User: What surface of the Staphylococcus competence protein ComK does this 88-residue minibinder cover?

Target: MKVFLESRHLSLTLQTKQAKHLLKIRKLVPIFINSDITLFPIKPQRSPIQYYINAIPITGLKSKGTQTIIYFENATYITVNAPYLFIHKKWQESLTLSHHST

Starting binder: MSILILIIIRPYDDDDDDEELEEEAEEFLENILGSKKEVEIIVIIIGKDPNLAKKHKKKFEKIFEKFKKKFKKKKKKIDVVFITEVDQ

The predicted pose of the binder on its target:
Amino acid sequence: MKVFLESRHLSLTLQTKQAKHLLKIRKLVPIFINSDITLFPIKPQRSPIQYYINAIPITGLKSKGTQTIIYFENATYITVNAPYLFIHKKWQESLTLSHHST
Amino acid sequence: MSILILIIIRPYDDDDDDEELEEEAEEFLENILGSKKEVEIIVIIIGKDPNLAKKHKKKFEKIFEKFKKKFKKKKKKIDVVFITEVDQ
């Protein structure tokens, strides 16, 4: 993550600190990159595999039992193993962060 | 417009836990089979040193190649880029 962001002239520490302050959260922090990309995590903190989803092209969510269907622009979708309310919260946090940072 | 997904993989030092991580990654890939558009995935493999990170990268590259073939059979495109990082 650090090297990936540095190649884009961003600091993971700075992006994380700014988002924590704005969103008043301590963990599972969305990452602002640019006006087209804000990434949010979907797994618990310190999971050995973490997935970051770009929030900006999301057009809607649907609950599917214990999973969430994430709809994107142009009628595409993915299904994730995370509860609807959690994904909705991360999506809204990411939109708030993106709006403030642009 | 493609879907961008960033995957951060921090394998355990112990190789006996790799099978569980492989199965989790396979399940995630199955769940994105519903996508009608091209999916762009960036995978970041984090290791304690550069050699360990490269070893894990080769292992996960093989897993993703199996799934790229499966997606091709279903006429779906998936682009995957692997990057290694050293922890810290």
């Amino acid at each position: 993550m650090k090297v990936f962001l540095e190649s884009r002239h961003l600091s993971l520490t700075l992006q994380t600190k700014q988002a924590k302050h704005l969103l008043k959260i301590r963990k599972l922090v969305p990452i602002f990159i640019n006006s087209d990309i804000t990434l949010f995590p979907i797994k618990p903190q310190r999971s050995p595999i973490q997935y970051y989803i770009n929030a900006i092209p999301i057009t809607g969510l649907k609950s599917k039992g214990t999973q969430t269907i994430i709809y994107f622009e142009n009628a595409t979708y993915i299904t994730v193993n995370a509860p609807y309310l959690f994904i909705h919260k991360k999506w809204q946090e990411s939109l708030t962060l993106s709006h403030h940072s642009t | 417009m493609s879907i961008l997904i960033l995957i951060i993989i921090r394998p355990y030092d112990d190789d006996d836990d790799d099978e569980e991580l492989e199965e989790e990654a396979e399940e995630f890939l199955e769940n994105i089979l519903g996508s009608k558009k091209e999916v762009e995935i960036i995978v970041i493999i984090i290791g304690k040193d550069p050699n360990l990170a490269k070893k894990h990268k080769k292992k996960f590259e093989k897993i993703f190649e199996k799934f790229k073939k499966k997606f091709k059979k279903k006429k779906k495109k998936i682009d995957v880029v692997f990057i290694t990082e050293v922890d810290q």

Reply: It covers an exposed strand edge, the largely hydrophobic surface beside it, and the target's N-terminus. The binder's first strand pairs with that edge, and its first helix lies alongside. All structures and binding outcomes here are computed predictions, not experimental measurements.

User: With the starting binder as the working design, is the combination I5Q, L6P and E85Q harmful or helpful?

Reply: Very harmful, the prediction suggests. Originally, binder I5 touches target I53, L6 pairs its backbone with target Y52, and E85 hydrogen-bonds to the target's N-terminal backbone. The variant cannot be placed reliably. Proline lacks the amide hydrogen needed for strand pairing, a plausible cause, but any of these replacements could contribute.

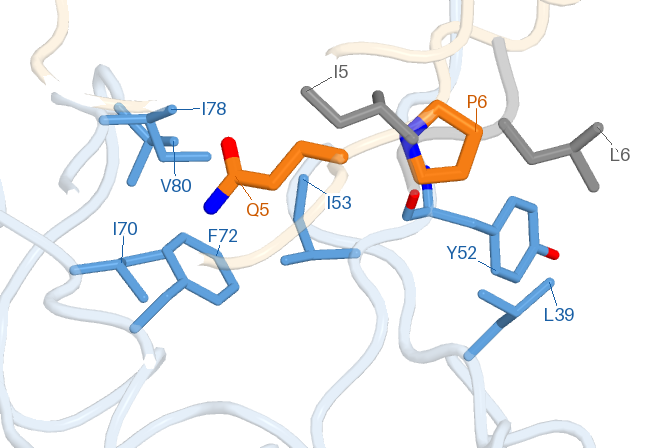
L6P and I5Q laid onto the earlier pose near target L39, Y52 and I53, with old side chains gray, new ones orange and target residues blue. Dashes in these pictures mark polar contacts in a single prediction; the text counts only contacts that most of the models share.

User: Does Y12E compromise binding relative to the working design?

Reply: No, it's a predicted improvement, and it is kept. The binder's loop tyrosine rests on target P48, whereas glutamate finds no lasting partner. Binder M1 also leaves target P57. These lost contacts don't explain the gain.

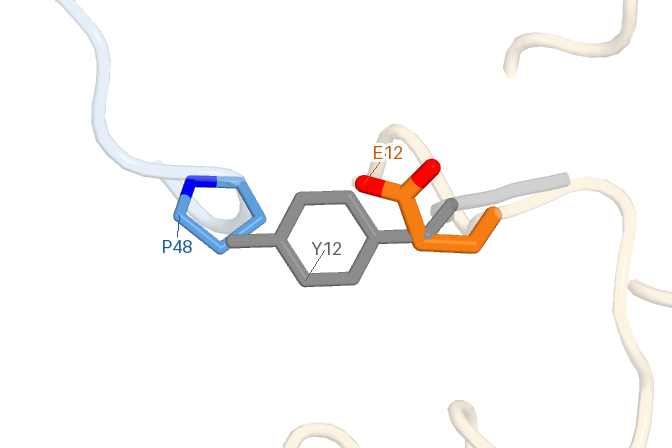
Y12E beside target P48.

User: Would L21R strengthen the binder's grip?

Reply: No, the modelled grip is far weaker. Both side chains reach from the first helix to target P48 and I49, but binder N31 loses its backbone bond to target T79. A long, charged side chain may suit this nonpolar patch poorly.

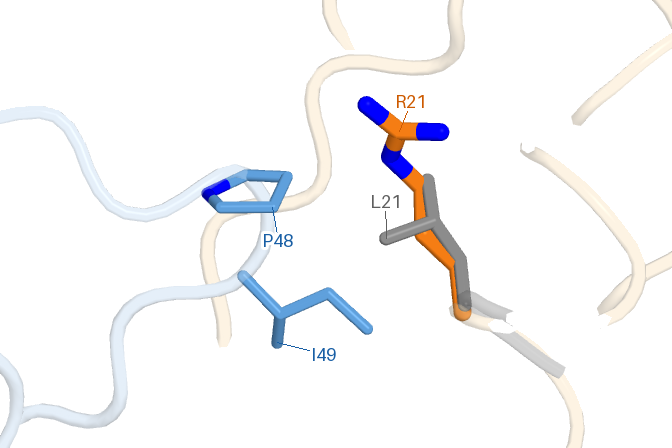
L21R with target P48 and I49.

User: Is the variant with L4Q and I7M a gain, a loss or neutral?

Reply: A predicted loss. Binder L4 lies against target I37 and L39. Glutamine keeps the backbone bond to target N54 but turns toward F72, hydrogen-bonding to N74 and T76. Binder position 7 touches target Y51 either way. Polar bonds may not repay the lost hydrophobic packing, though neither replacement is tested alone.

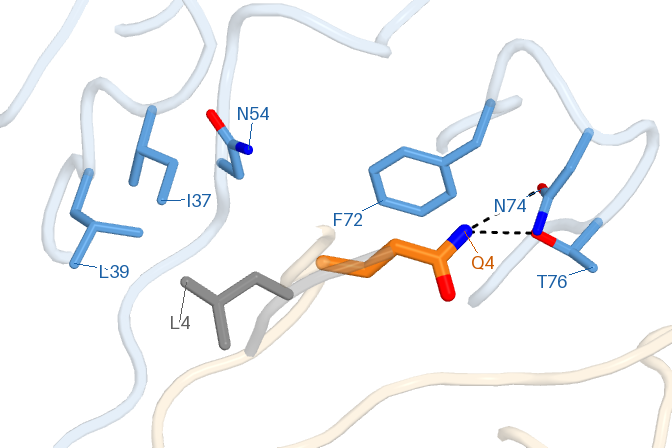
L4Q among target I37, L39, N54, F72, N74 and T76.

User: Are R10E and A25V together harmful or helpful?

Reply: Harmful, by prediction. Binder loop position 10 keeps its backbone bond to target P48, and helix position 25 only grazes target I49 and Y51 before and after. Farther off, binder I3 leaves target F72 and T76, and binder L4 leaves target I37. That shift might matter, but its cause is unclear.

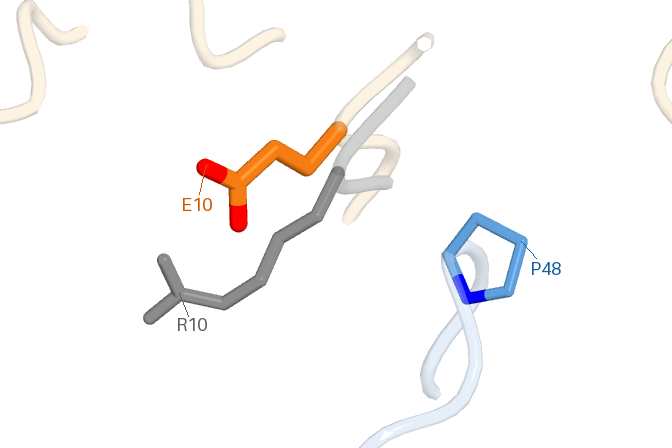
R10E beside target P48.

User: Does combining I7S, N31T and I32Y compromise binding?

Reply: Yes, predicted binding suffers badly. In the working design, binder I7, N31 and I32 meet target Y51, T79 and I78 respectively, while the variant has no dependable placement. Serine removes hydrophobic surface from the strand and tyrosine may crowd the helix, but their effects can't be separated.

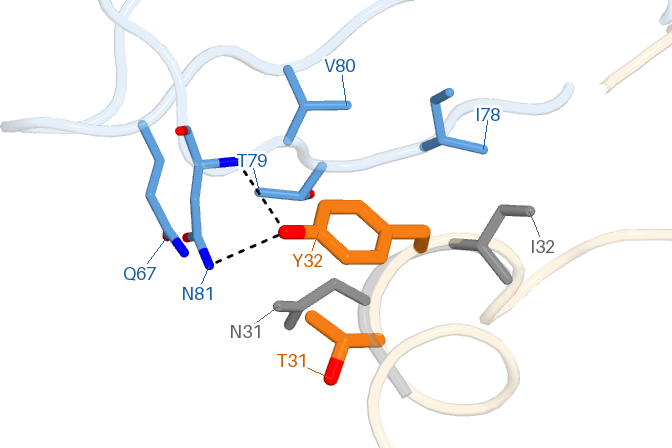
I32Y and N31T near target I78, T79 and N81.

User: Would E30D with K37A strengthen the grip?

Reply: Yes, computed binding strengthens, and both join the working design. Binder position 30 stays off the target. In the loop, K37 only brushes target T76, whereas A37 and its neighbor K36 form backbone bonds with target Y77. Binder S35 gains target I78 and T79, as binder N31 loses its backbone bond to T79. The loop seems to settle better, though neither replacement can take sole credit.

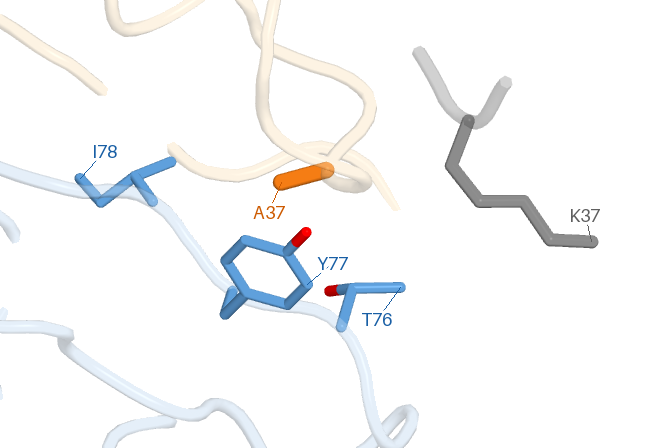
K37A near target T76, Y77 and I78, with the old binder laid onto the new pose.

User: How would you label N31Q with H56L: gain, loss or neutral?

Reply: Neutral in the prediction, so neither is kept. Either amide at binder position 31 hydrogen-bonds to target N81, which may explain the tolerance. Position 56, in the second helix, makes no stable target contact in either form.

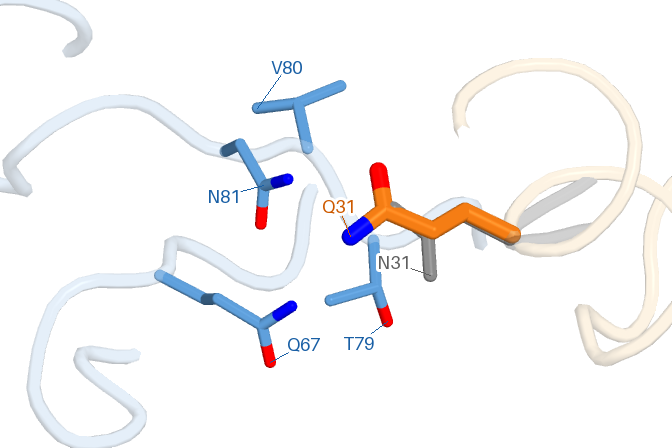
N31Q near target Q67, T79 and N81.

User: Is I9V plus I32W harmful or helpful?

Reply: It is predicted to be very harmful. Binder positions 9 and 32 still touch target I49 and I78 respectively, but binder S35 and K36 lose bonds to target T79 and Y77. Bulky tryptophan may displace that loop, although the smaller valine could also cost packing.

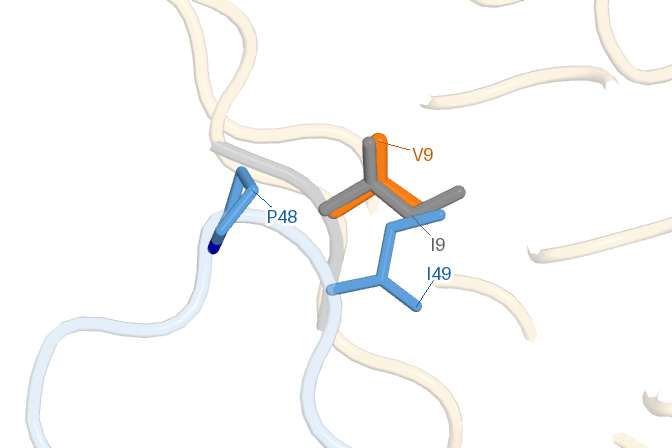
I9V beside target P48 and I49.

User: Do I8F, R10W and N31R compromise binding?

Reply: Yes, severely, as modelled. Binder position 8 trades packing against target Y52 for Q50, position 10 keeps its backbone bond to target P48, and position 31 moves from target N81 to T79. Binder I5 also loses target I53. The larger side chains together may disturb the strand's fit.

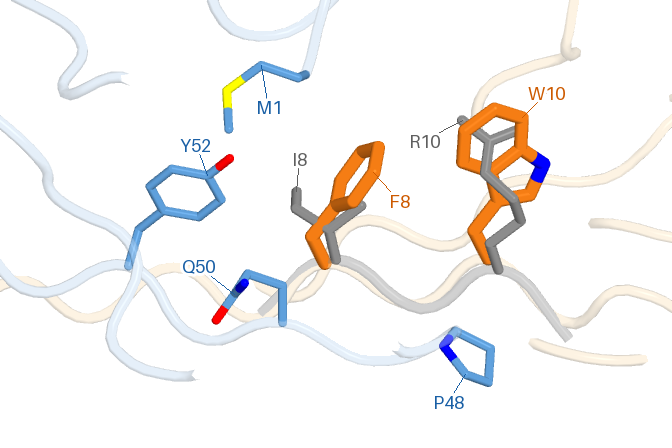
I8F and R10W with target M1, P48, Q50 and Y52.

User: Would I3Y and E27R tighten the grip?

Reply: No, expected binding stays roughly level, and the working design stands. Binder Y3 keeps isoleucine's contacts with target P57 and F72 and adds a hydrogen bond to T76. However, binder position 27 loses its bond to target N81, and binder L4 its bond to target N54. These changes may cancel.

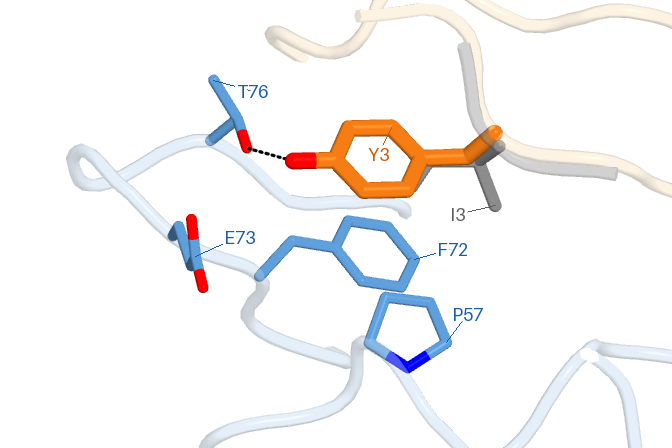
I3Y near target P57, F72 and T76.

User: Gain, loss or neutral for I44V?

Reply: Neutral, as computed, so isoleucine stays. In the binder's second strand it rests against target F4, while the shorter valine only skims target M1. That particular contact with F4 seems dispensable.

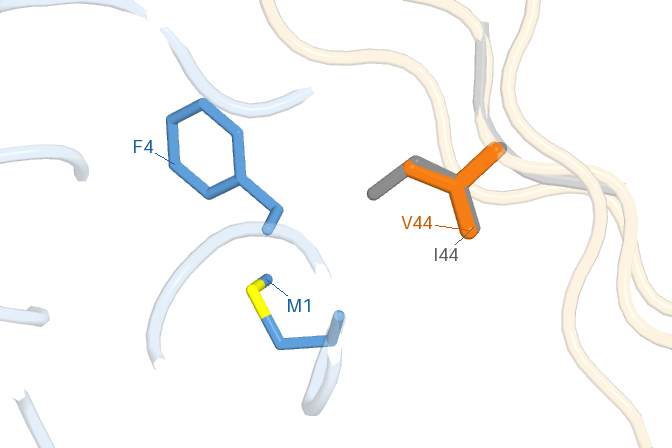
I44V with target M1 and F4.

User: Is D49N harmful or helpful?

Reply: Neither, by prediction, and it is not kept. This binder loop position has no persistent target contact with or without its charge, which probably explains the indifference.

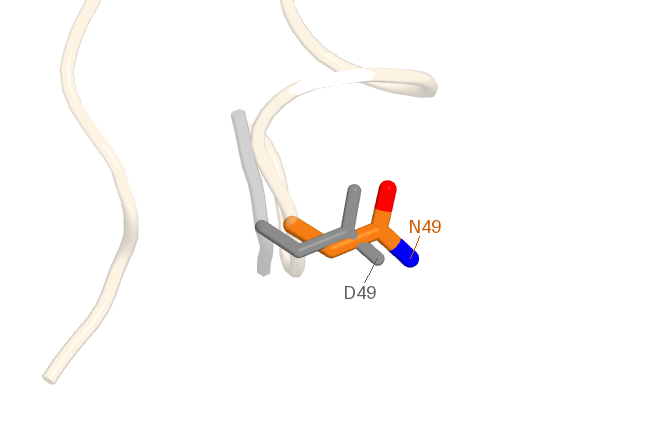
D49N, with no target residue close enough to draw.

User: Does the variant with M1S, D30E and F67Y compromise binding?

Reply: No, modelled binding improves, and all three are carried forward. Binder M1 touches target P57 and N74, and serine gives up those contacts. Helix positions 30, now glutamate again, and 67 remain off the target. The contacts offer no clear explanation.

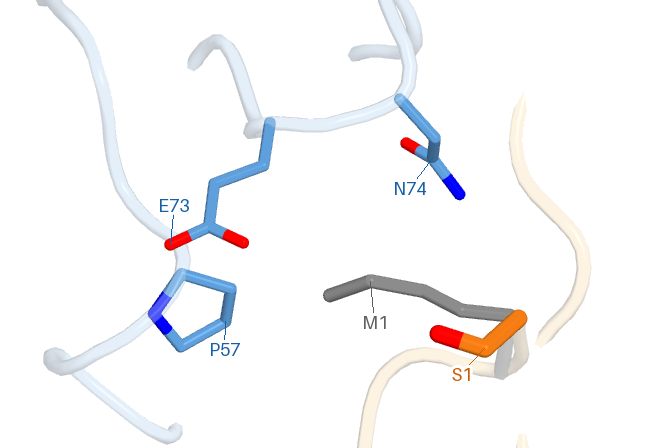
M1S near target P57, E73 and N74.

User: Would L4M, E24Q and E85R strengthen the grip?

Reply: No, they weaken the predicted grip. Binder M4 adds packing against target F4 and L39 but loses the backbone bond to N54. Binder Q24 gives up the salt bridge to target K43, and binder R85 loses the hydrogen bonds to the backbone of target M1 through F4. Glutamate suits both a lysine and the exposed amides at a helix's start, so losing the acids plausibly contributes.

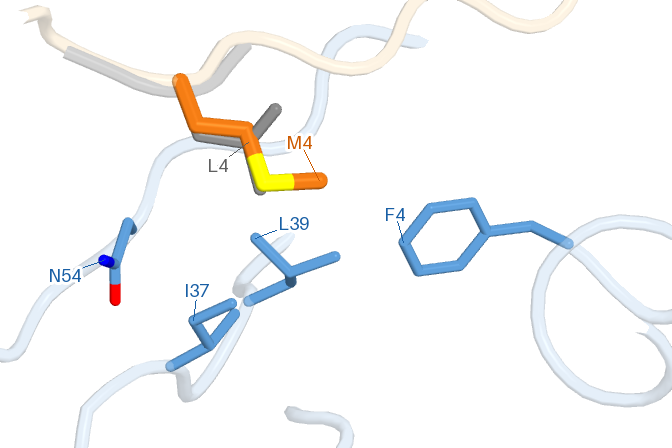
L4M among target F4, I37, L39 and N54.

User: Is L21H a gain, a loss or neutral?

Reply: Neutral in the model, so leucine stays. Histidine covers target P48 and I49 as leucine does. Being shorter than arginine and mostly uncharged may be why it is tolerated where arginine is not.

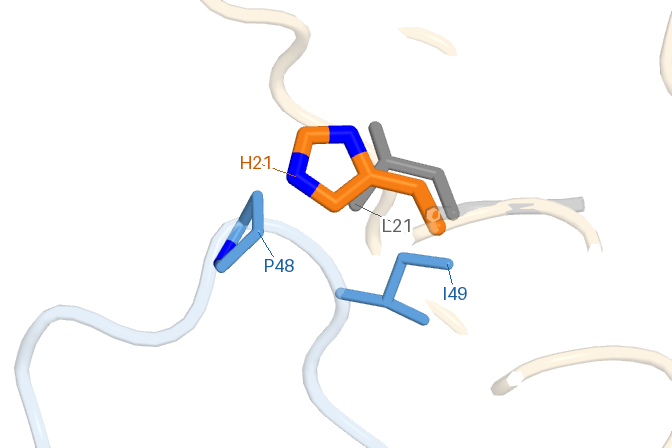
L21H with target P48 and I49.

User: Which design is best overall?

Reply: The one carrying M1S, Y12E, K37A and F67Y. It is predicted to bind far better than the start, with a confidently modelled interface.

Its sequence: SSILILIIIRPEDDDDDDEELEEEAEEFLENILGSKAEVEIIVIIIGKDPNLAKKHKKKFEKIFEKYKKKFKKKKKKIDVVFITEVDQ

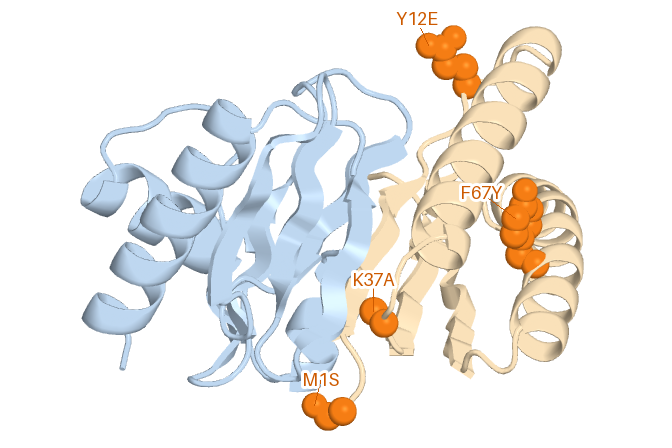
The whole final complex, with the target pale blue, the binder pale orange and side chains that differ from the start as orange spheres.

User: What does this target want from a binder?

Reply: The predictions favor a hydrophobic strand paired with the target's edge. Binder L4, L6, I8 and R10 bond to the backbone of target N54, Y52, Q50 and P48, while binder I5, I7 and I9 cover target I53, Y51 and I49. Nonpolar helix residues L21, F28 and I32 extend that cover over target P48, I49, Y51 and I78.

Around this core, they favor acids at binder positions 24 and 85, facing target K43 and the N-terminus, and a loop around binder S35 and K36 that bonds to the backbone of target T79 and Y77. The predicted gains come from replacements outside the core.

They disfavor arginine at binder position 21. With less certainty, because those replacements come in groups, they also disfavor proline or polar side chains within the first strand, bulky aromatics at positions 8 and 32, and removing the interface acids.